The target was a rhodanese domain-containing protein from a Hyphomicrobiales bacterium.

Target sequence: MTFKIVALEDIGSDTLLDVREIGEFEAGCFDNAQHVALSKLSLTVDVMQEFDKTHTYILYCVKGMRARNAAQIMRDGGFENVCLLDRGYA

Starting binder sequence: MKELKEKLKGMSKEEVRKEIEKEMRKLLKELKKMKKNGGSIAQLKKILKELKELLRIAKEFGVDPNKFLPVINEIMEVMGDVMEQLQ

Computed backbone of the complex, before any changes:
């Protein structure tokens, strides 16, 4: 249930995931963010089973609720280092 | 896929990444046709299987699968639309 919080200034080269819907992402996002919509995440995690489960992902949305739900889906999919960004984008 | 692996031998990692992305874009094109013309669950499962195999090939040639998240996301968006049509 609890996820590590990472400051935007500290993300370095870790993968930053925007879990908002495509329309929100296209309207604006943090630099270097990759888009993986929460609405598609269960299917996406199935494909990501080929990925390194120890890789660090930092998730964000607008207010934090979608990001936390997304992080839980990824953790349930076996991802070991799923974090939340300290802020959202709006 | 055996033919793809042979084609990739001797290529740089960046060339391998580009070739694999090209194959993923073919899958995306197939999905877009299904969205327009109709598709089946069997066709969607085949695309998912091919996508996973392309990711396995990427790892075999030392390419980080995270490099493909943009094209994977495009594929998942269209796949979701096709799945909704099949309900």
């Amino acid at each position: 249930m609890t996820f590590k919080i990472v400051a935007l200034e500290d993300i370095g080269s870790d993968t930053l995931l925007d879990v908002r819907e495509i329309g929100e992402f296209e309207a604006g996002c943090f630099d270097n963010a990759q888009h993986v919509a929460l609405s598609k995440l269960s299917l996406t995690v199935d494909v990501m089973q080929e990925f390194d489960k120890t890789h660090t992902y930092i998730l964000y949305c607008v207010k934090g609720m979608r990001a936390r739900n997304a992080a839980q889906i990824m953790r349930d999919g076996g991802f070991e280092n799923v974090c939340l960004l300290d802020r959202g984008y709006a | 896929m055996k033919e793809l692996k042979e084609k990739l031998k001797g290529m740089s990692k960046e060339e391998v990444r580009k070739e694999i992305e090209k194959e993923m874009r073919k899958l995306l094109k197939e999905l877009k046709k299904m969205k327009k013309n109709g598709g089946s669950i069997a066709q969607l499962k085949k695309i998912l299987k091919e996508l996973k195999e392309l990711l396995r090939i990427a790892k075999e040639f030392g390419v980080d699968p995270n490099k493909f998240l943009p094209v994977i996301n495009e594929i998942m968006e269209v796949m979701g639309d096709v799945m909704e049509q099949l309900q």

All structures and outcomes here are predictions, with each verdict resting on a computed assessment of the interface rather than on an experiment.

## Round 1

L51A+R56E+N66D ranked far worse than the starting design, which remained the reference. On binder helix 3, shortening L51 removed its contact with target V47, and R56E replaced a salt bridge to target E50 with a close approach of like charges. On helix 4, D66 kept the hydrogen bond to target Y57 but stopped packing against it and target F51. Binder K52 also lost its salt bridge to target D46. Both lost packing and charge repulsion plausibly contributed.

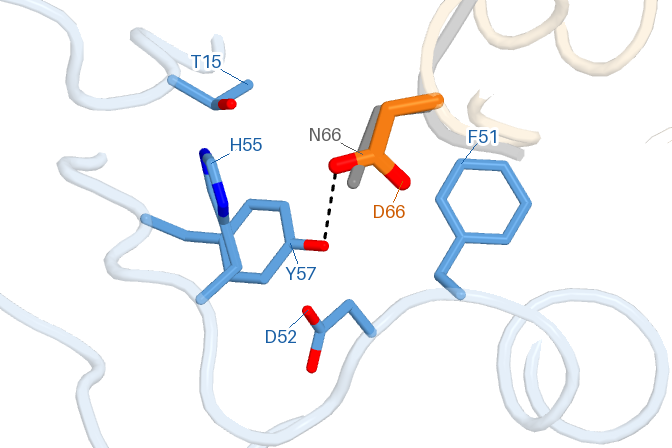
N66D near target F51, H55 and Y57, with the old side chain in gray, the new one in orange and target residues in blue. Dashes in these pictures mark polar contacts in a single prediction; the discussion ignores those that don't recur across predictions.

## Round 2

By the model, L55M+K59F+I72V+E77K was far less likely to bind than the reference. No reliable complex emerged, so only the old contacts offered clues. Binder L55 and I72 had both rested against target F51, while K59 and E77 had formed salt bridges with target E50 and K40, respectively. Phenylalanine could not supply the first bridge, and a lysine at 77 would be expected to repel target K40.

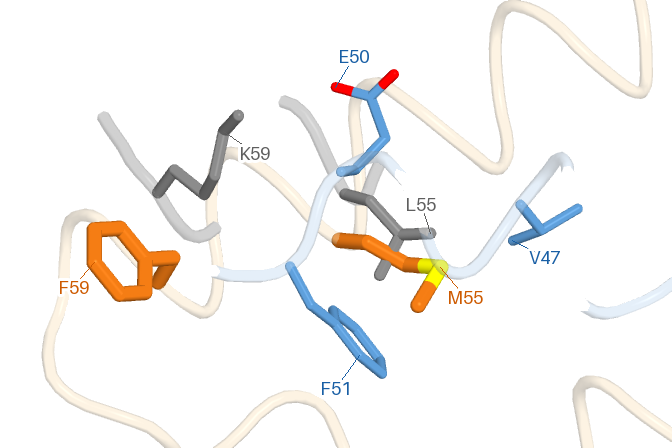
L55M and K59F with target V47, E50 and F51.

## Round 3

L51F+P70I ranked far below the reference. The new phenylalanine still touched target V47, and I70, on helix 4, reached target F25 as well as Q34. That helix also gained contacts with target V36 and H55, whereas helix 3 lost packing against target L43 and E50. The larger side chains may have shifted the binder at the expense of helix 3, though the contacts did not clearly account for so large a drop.

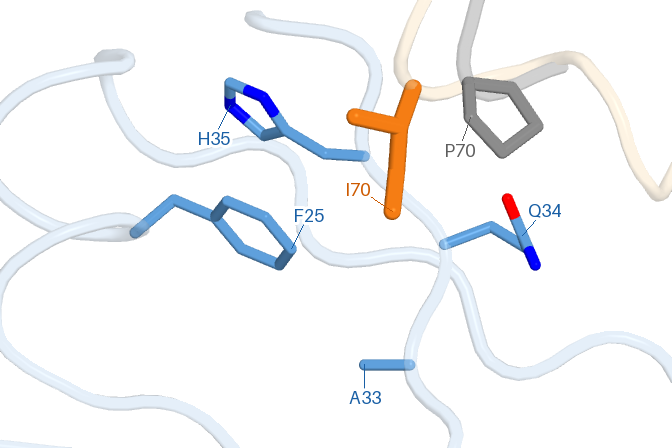
P70I beside target F25, Q34 and H35.

## Round 4

With P65V+I72M+E77Q, all on helix 4, the binder ranked much worse. V65 still lay against target F51, and M72 kept the isoleucine's partners, target V47 and F51. The clear difference was at 77, where glutamate had packed against target I22 and paired with target K40, but glutamine only grazed them. Losing that charge pair was a plausible cause, although the other substitutions could have altered the fit without changing partners.

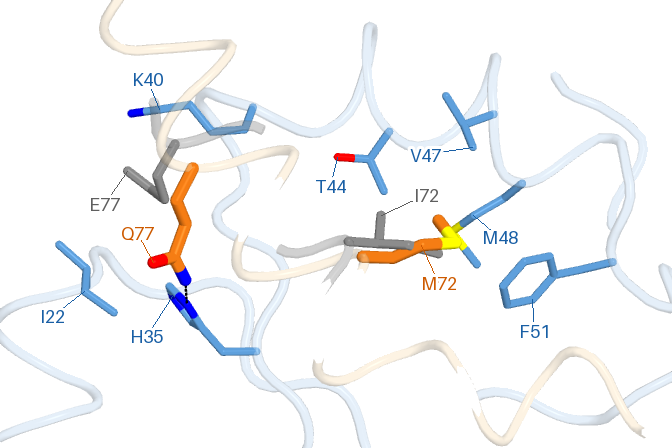
E77Q and I72M with target I22, K40, V47 and F51.

## Round 5

K33R+E53Q+N66L ranked better and became the reference. Binder positions 33 and 53 had no lasting contact with the target before or after. At 66, leucine gave up the asparagine's hydrogen bond to target Y57 but packed against target F51, H55 and Y57, a ring-lined patch suited to a nonpolar side chain. Binder L69 also reached target V36, while some packing by binder K52, L55 and N73 disappeared. N66L was the likeliest contributor, though it was not tested alone.

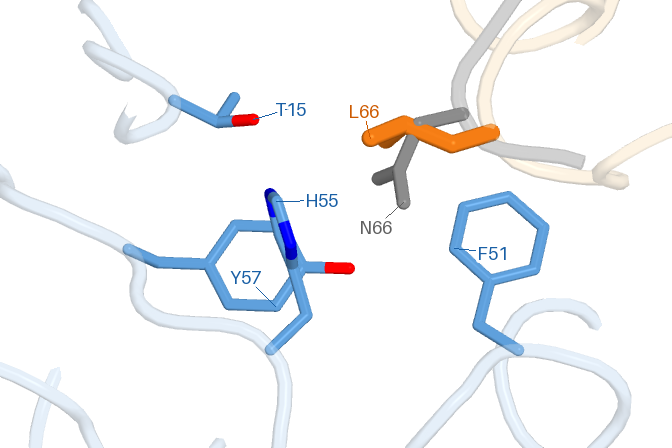
N66L among target F51, H55 and Y57.

## Round 6

Adding L44I+M79L made the design more likely to bind, by the model, and both substitutions were carried forward. Binder position 44, on helix 3, stayed out of contact. On helix 4, L79 only brushed target L43, where methionine had packed against it. Binder M83 now met that leucine and binder L48 left it, while binder N73 regained packing against target H35. This exchange of partners did not clearly explain the gain.

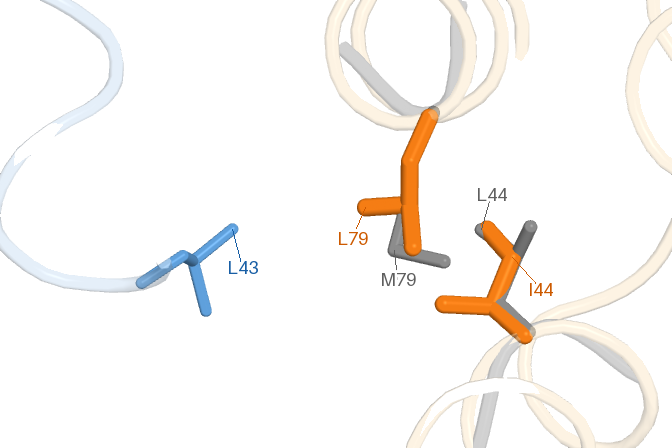
M79L and L44I with target L43.

## Round 7

L55V+P65W+N73S+M83Y ranked far worse than the new reference. V55 added a contact with target F51, and W65 spread from that residue to target D52 and Y57. S73 kept hydrogen bonds to target H35 without the packing, and Y83 lost touch with target L43. Meanwhile, binder K52 and K59 lost their salt bridges to target D46 and E50, and binder L66 came away from target F51. The bulky tryptophan may have displaced these neighbors.

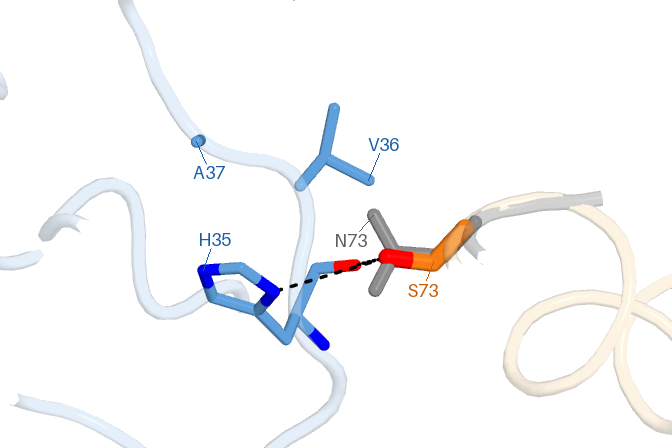
N73S next to target H35, V36 and A37.

## Round 8

The model found L51F+L55A+K59N+E77A much less likely to bind and could not place it with confidence. In the reference, binder L51 had touched target V47, L55 and K59 had lain against target E50, and E77 had paired with target K40. The substitutions enlarged the first side chain, trimmed the second and removed the charges at both 59 and 77. Losing salt bridges on both helices probably contributed.

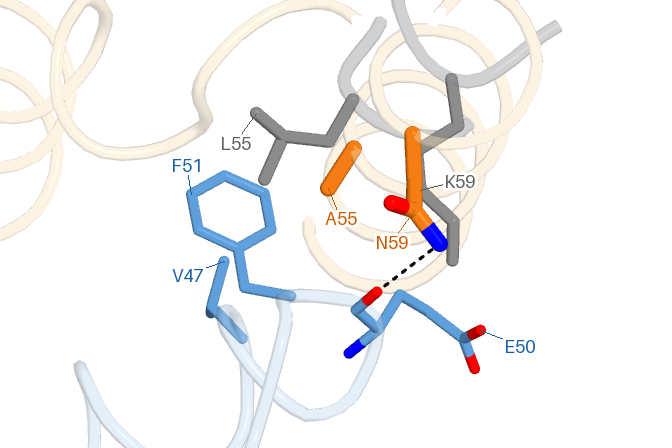
L55A and K59N with target V47, E50 and F51.

## Round 9

E14K+K29A ranked about level with the reference and was not kept. Both positions lay on binder helix 2, and neither the old nor the new side chains made steady contact with the target. Reversing one charge and removing another away from the interface appeared to matter little.

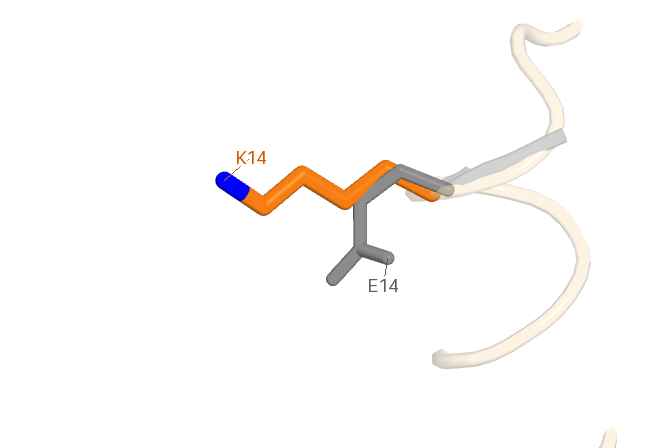
E14K, with no target residue close enough to be drawn.

## Round 10

P65H+L66Y+I72V ranked much worse. H65 formed hydrogen bonds to the backbone of target E50 and F51, while binder K59 lost both its backbone hydrogen bond and its salt bridge to target E50. Y66 retained only target H55 from the leucine's patch, and the shorter V72 left target F51 and scarcely reached T44 and V47. The new hydrogen bonds, and new packing by binder L55 and L69, apparently did not offset these losses.

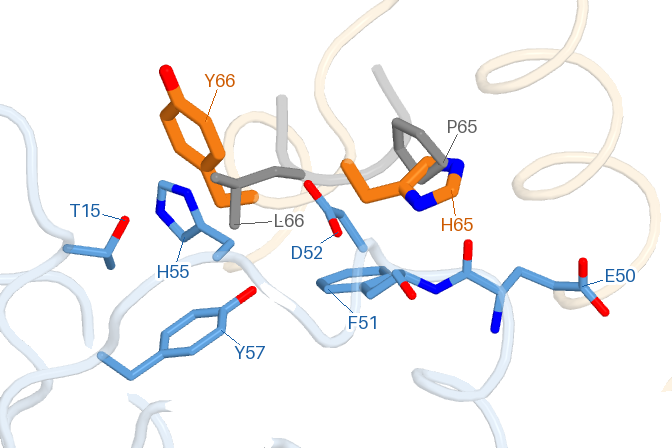
L66Y and P65H near target E50, F51, H55 and Y57.

## Round 11

R56A+K59E+P65V left the binder far less likely to bind, according to the model. Both basic side chains that had paired with target E50 were gone: A56 merely packed against it, and E59, now of like charge, hardly touched it. V65 kept the contact with target F51, but binder I72 and M83 lost target V47 and L43, respectively. The result suggested that target E50 needed positive partners, although P65V could also have contributed.

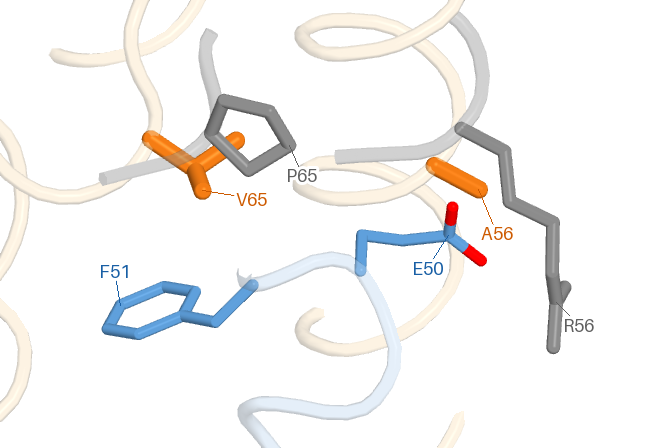
P65V and R56A beside target E50 and F51.

## Round 12

K59A+I72W+E77Q+L79W ranked far behind the reference. W72 packed along target L43, T44, V47 and M48 and hydrogen-bonded to T44, but left target F51. W79 lay against target L43. However, A59 and Q77 gave up the salt bridges to target E50 and K40, and binder L51, L55 and R56 lost packing against target V47 or E50. The added aromatic surface did not appear to compensate for the charge pairs, and may have pushed helix 3 aside.

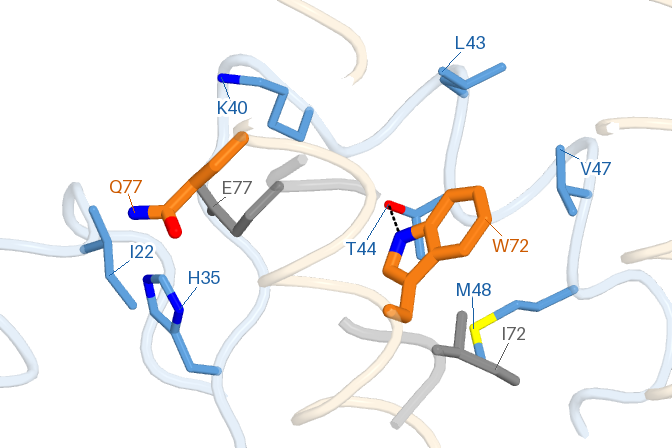
I72W and E77Q with target I22, K40, L43, T44, V47 and M48.

## Round 13

For L51K+L66I+N73D, the ranking was much worse, and the model produced no dependable complex. L51K put a charge where the binder had met nonpolar target V47. L66I changed the branching of the side chain against target F51, H55 and Y57. N73D removed an amide that had hydrogen-bonded to target H35, including its backbone, leaving a side chain unable to donate such bonds. Any of these could have disturbed the interface.

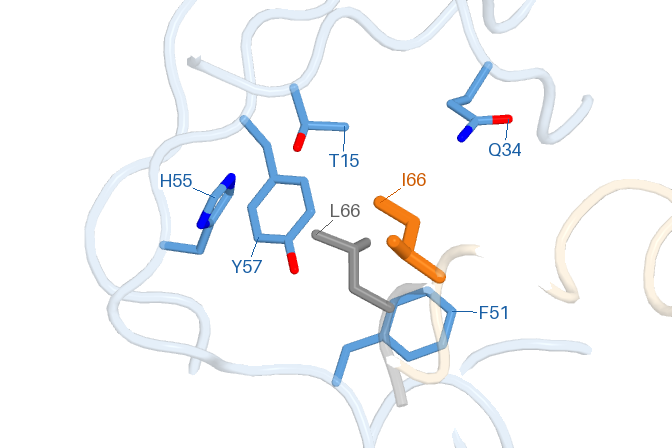
L66I with target F51, H55 and Y57.

## Round 14

E21V+S40T+N73S+E84R ranked better, and all four substitutions entered the reference. Binder positions 21 on helix 2, 40 in a loop and 84 on helix 4 made no persistent target contact in either form. Serine at 73 kept only the hydrogen bond to the backbone of target H35, so the contacts did not explain the improvement. They did suggest that a small polar residue sufficed there, and that N73S need not have caused the drop in round 7.

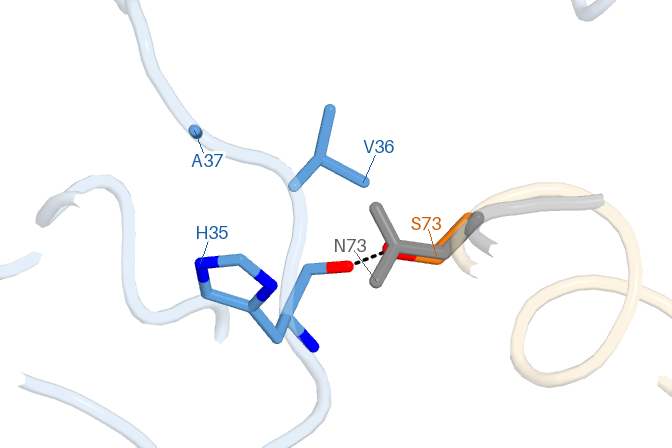
N73S beside target H35, V36 and A37.

## Round 15

R17Q+M83L was about as likely to bind as the reference, by the model, and was set aside. Position 17 on binder helix 2 remained clear of the target. Near the end of helix 4, L83 only skimmed target L43, where the longer methionine had packed against it. That peripheral contact therefore seemed to contribute little.

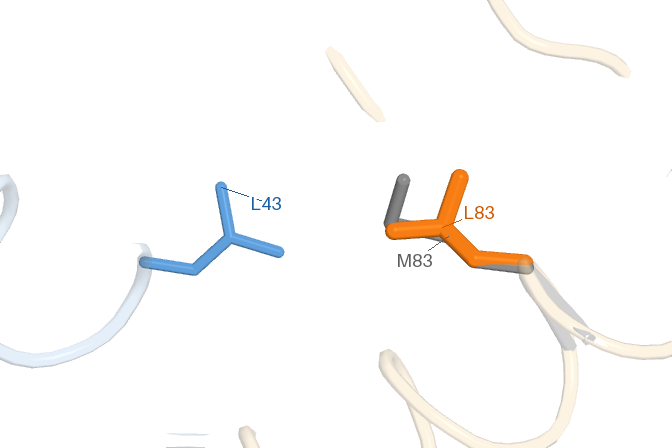
M83L near target L43.

## Round 16

L28K+K29A+E74Q left the ranking essentially unchanged, and the reference stayed. Positions 28 and 29 on binder helix 2 and 74 on helix 4 had no stable target contact before or after. Although 74 adjoined the interface residue S73, its charge appeared dispensable in this combination.

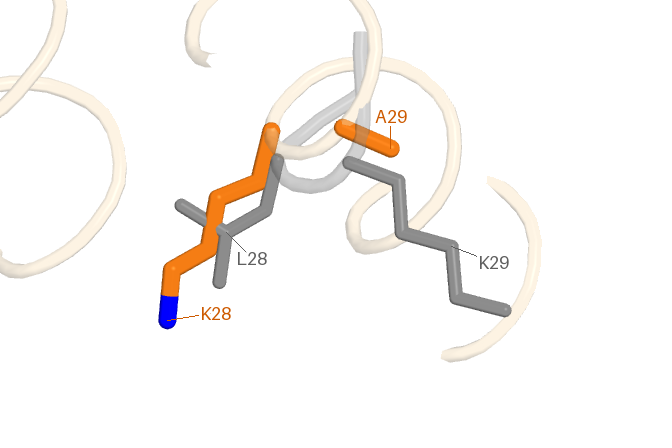
L28K and K29A, with no target residue near enough to be shown.

## Round 17

E14K+Q53E+L66N+M76L ranked far worse. Binder positions 14 and 53 remained out of contact. N66 kept the leucine's partners and restored the hydrogen bond to target Y57, while L76 touched target L43 and T44, as methionine had. The only contact lost was between binder I72 and target V47, a small change for so large a drop. Reversing two substitutions from round 5 may have mattered, as may replacing flexible methionine with branched leucine.

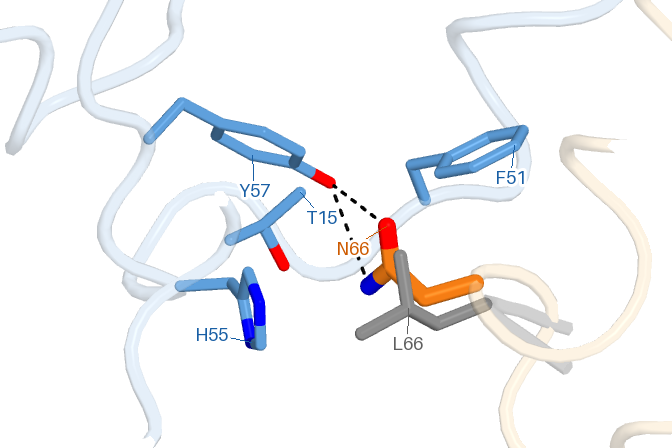
L66N among target F51, H55 and Y57.

## Round 18

The model rated L48R+L66D+S73G less likely to bind than the reference. On helix 3, R48 formed a salt bridge with target D46, where leucine had only brushed target V47. D66 hydrogen-bonded to target T15 and Y57 but packed against F51 alone. G73 lost the hydrogen bond to the backbone of target H35, and binder I72 again left target V47. The new polar contacts seemed insufficient to replace what helix 4 had lost.

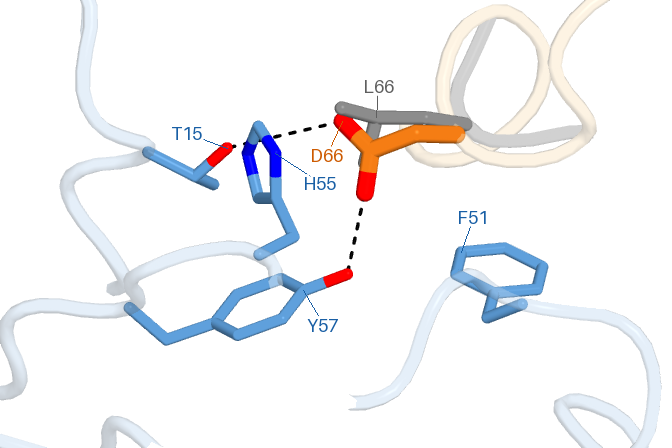
L66D with target T15, F51, H55 and Y57.

## Round 19

L51F+M76K ranked much worse, with no trustworthy placement on the target. Binder L51 had rested on target V47, and M76 on target L43 and T44. Phenylalanine may have crowded the first contact, while lysine would have brought a charge into the largely nonpolar second one, near target K40. Their effects could not be separated.

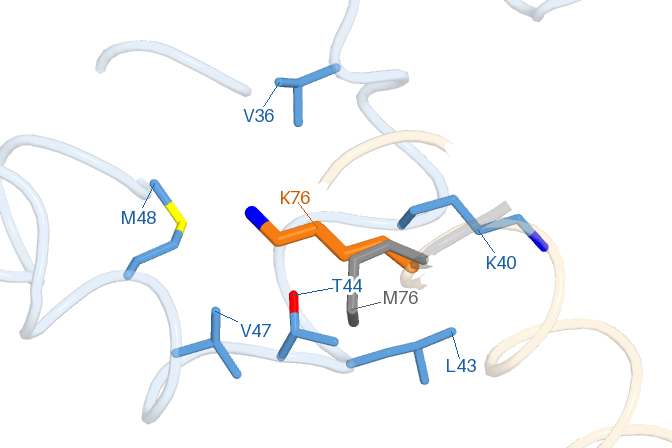
M76K with target K40, L43, T44 and V47.

## What the predictions favored

The best design came from round 14 and carried E21V+K33R+S40T+L44I+E53Q+N66L+N73S+M79L+E84R. It ranked far better than the start and had a confidently predicted interface.

Final binder sequence: MKELKEKLKGMSKEEVRKEIVKEMRKLLKELKRMKKNGGTIAQIKKILKELKQLLRIAKEFGVDPLKFLPVISEIMEVLGDVMRQLQ

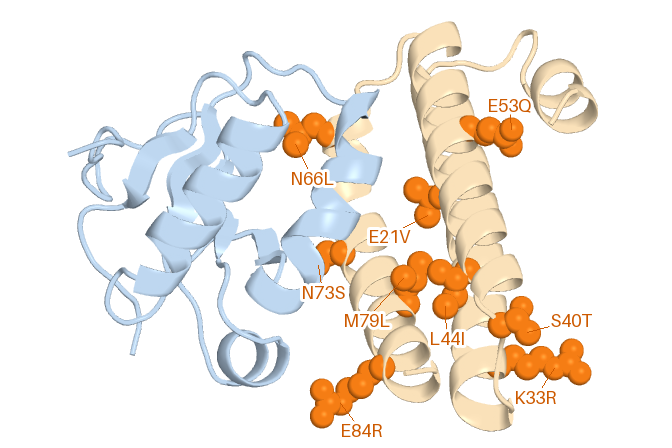
The final complex, with the target in pale blue, the binder in pale orange and side chains that differ from the start as orange spheres.

Because substitutions always came in groups, the preferences at single positions were inferences. The predictions favored a nonpolar center, with binder L51, L55, I72 and M76 covering target L43, T44, V47 and F51. Binder P65, L66, L69 and P70 extended that surface across target F51, H55, Y57 and Q34. Leucine was the favored residue at 66, even over polar side chains that offered hydrogen bonds. At 73, asparagine or the smaller serine supplied a hydrogen bond to the backbone of target H35.

Around this center, the predictions favored complementary charges: binder K52 against target D46, R56 and K59 against target E50, and E77 against target K40. Every design that neutralized or reversed the charge at 56, 59 or 77 ranked far worse. The tested positions on helix 2, along with 74 and 83, appeared more tolerant.

The predictions argued against putting charges at 51, 66 or 76, shrinking 51 or 72, and forcing aromatic side chains into 51, 65, 66 or 72. By the model, this target was best served by closely fitted, medium-sized nonpolar side chains with the surrounding salt bridges left intact.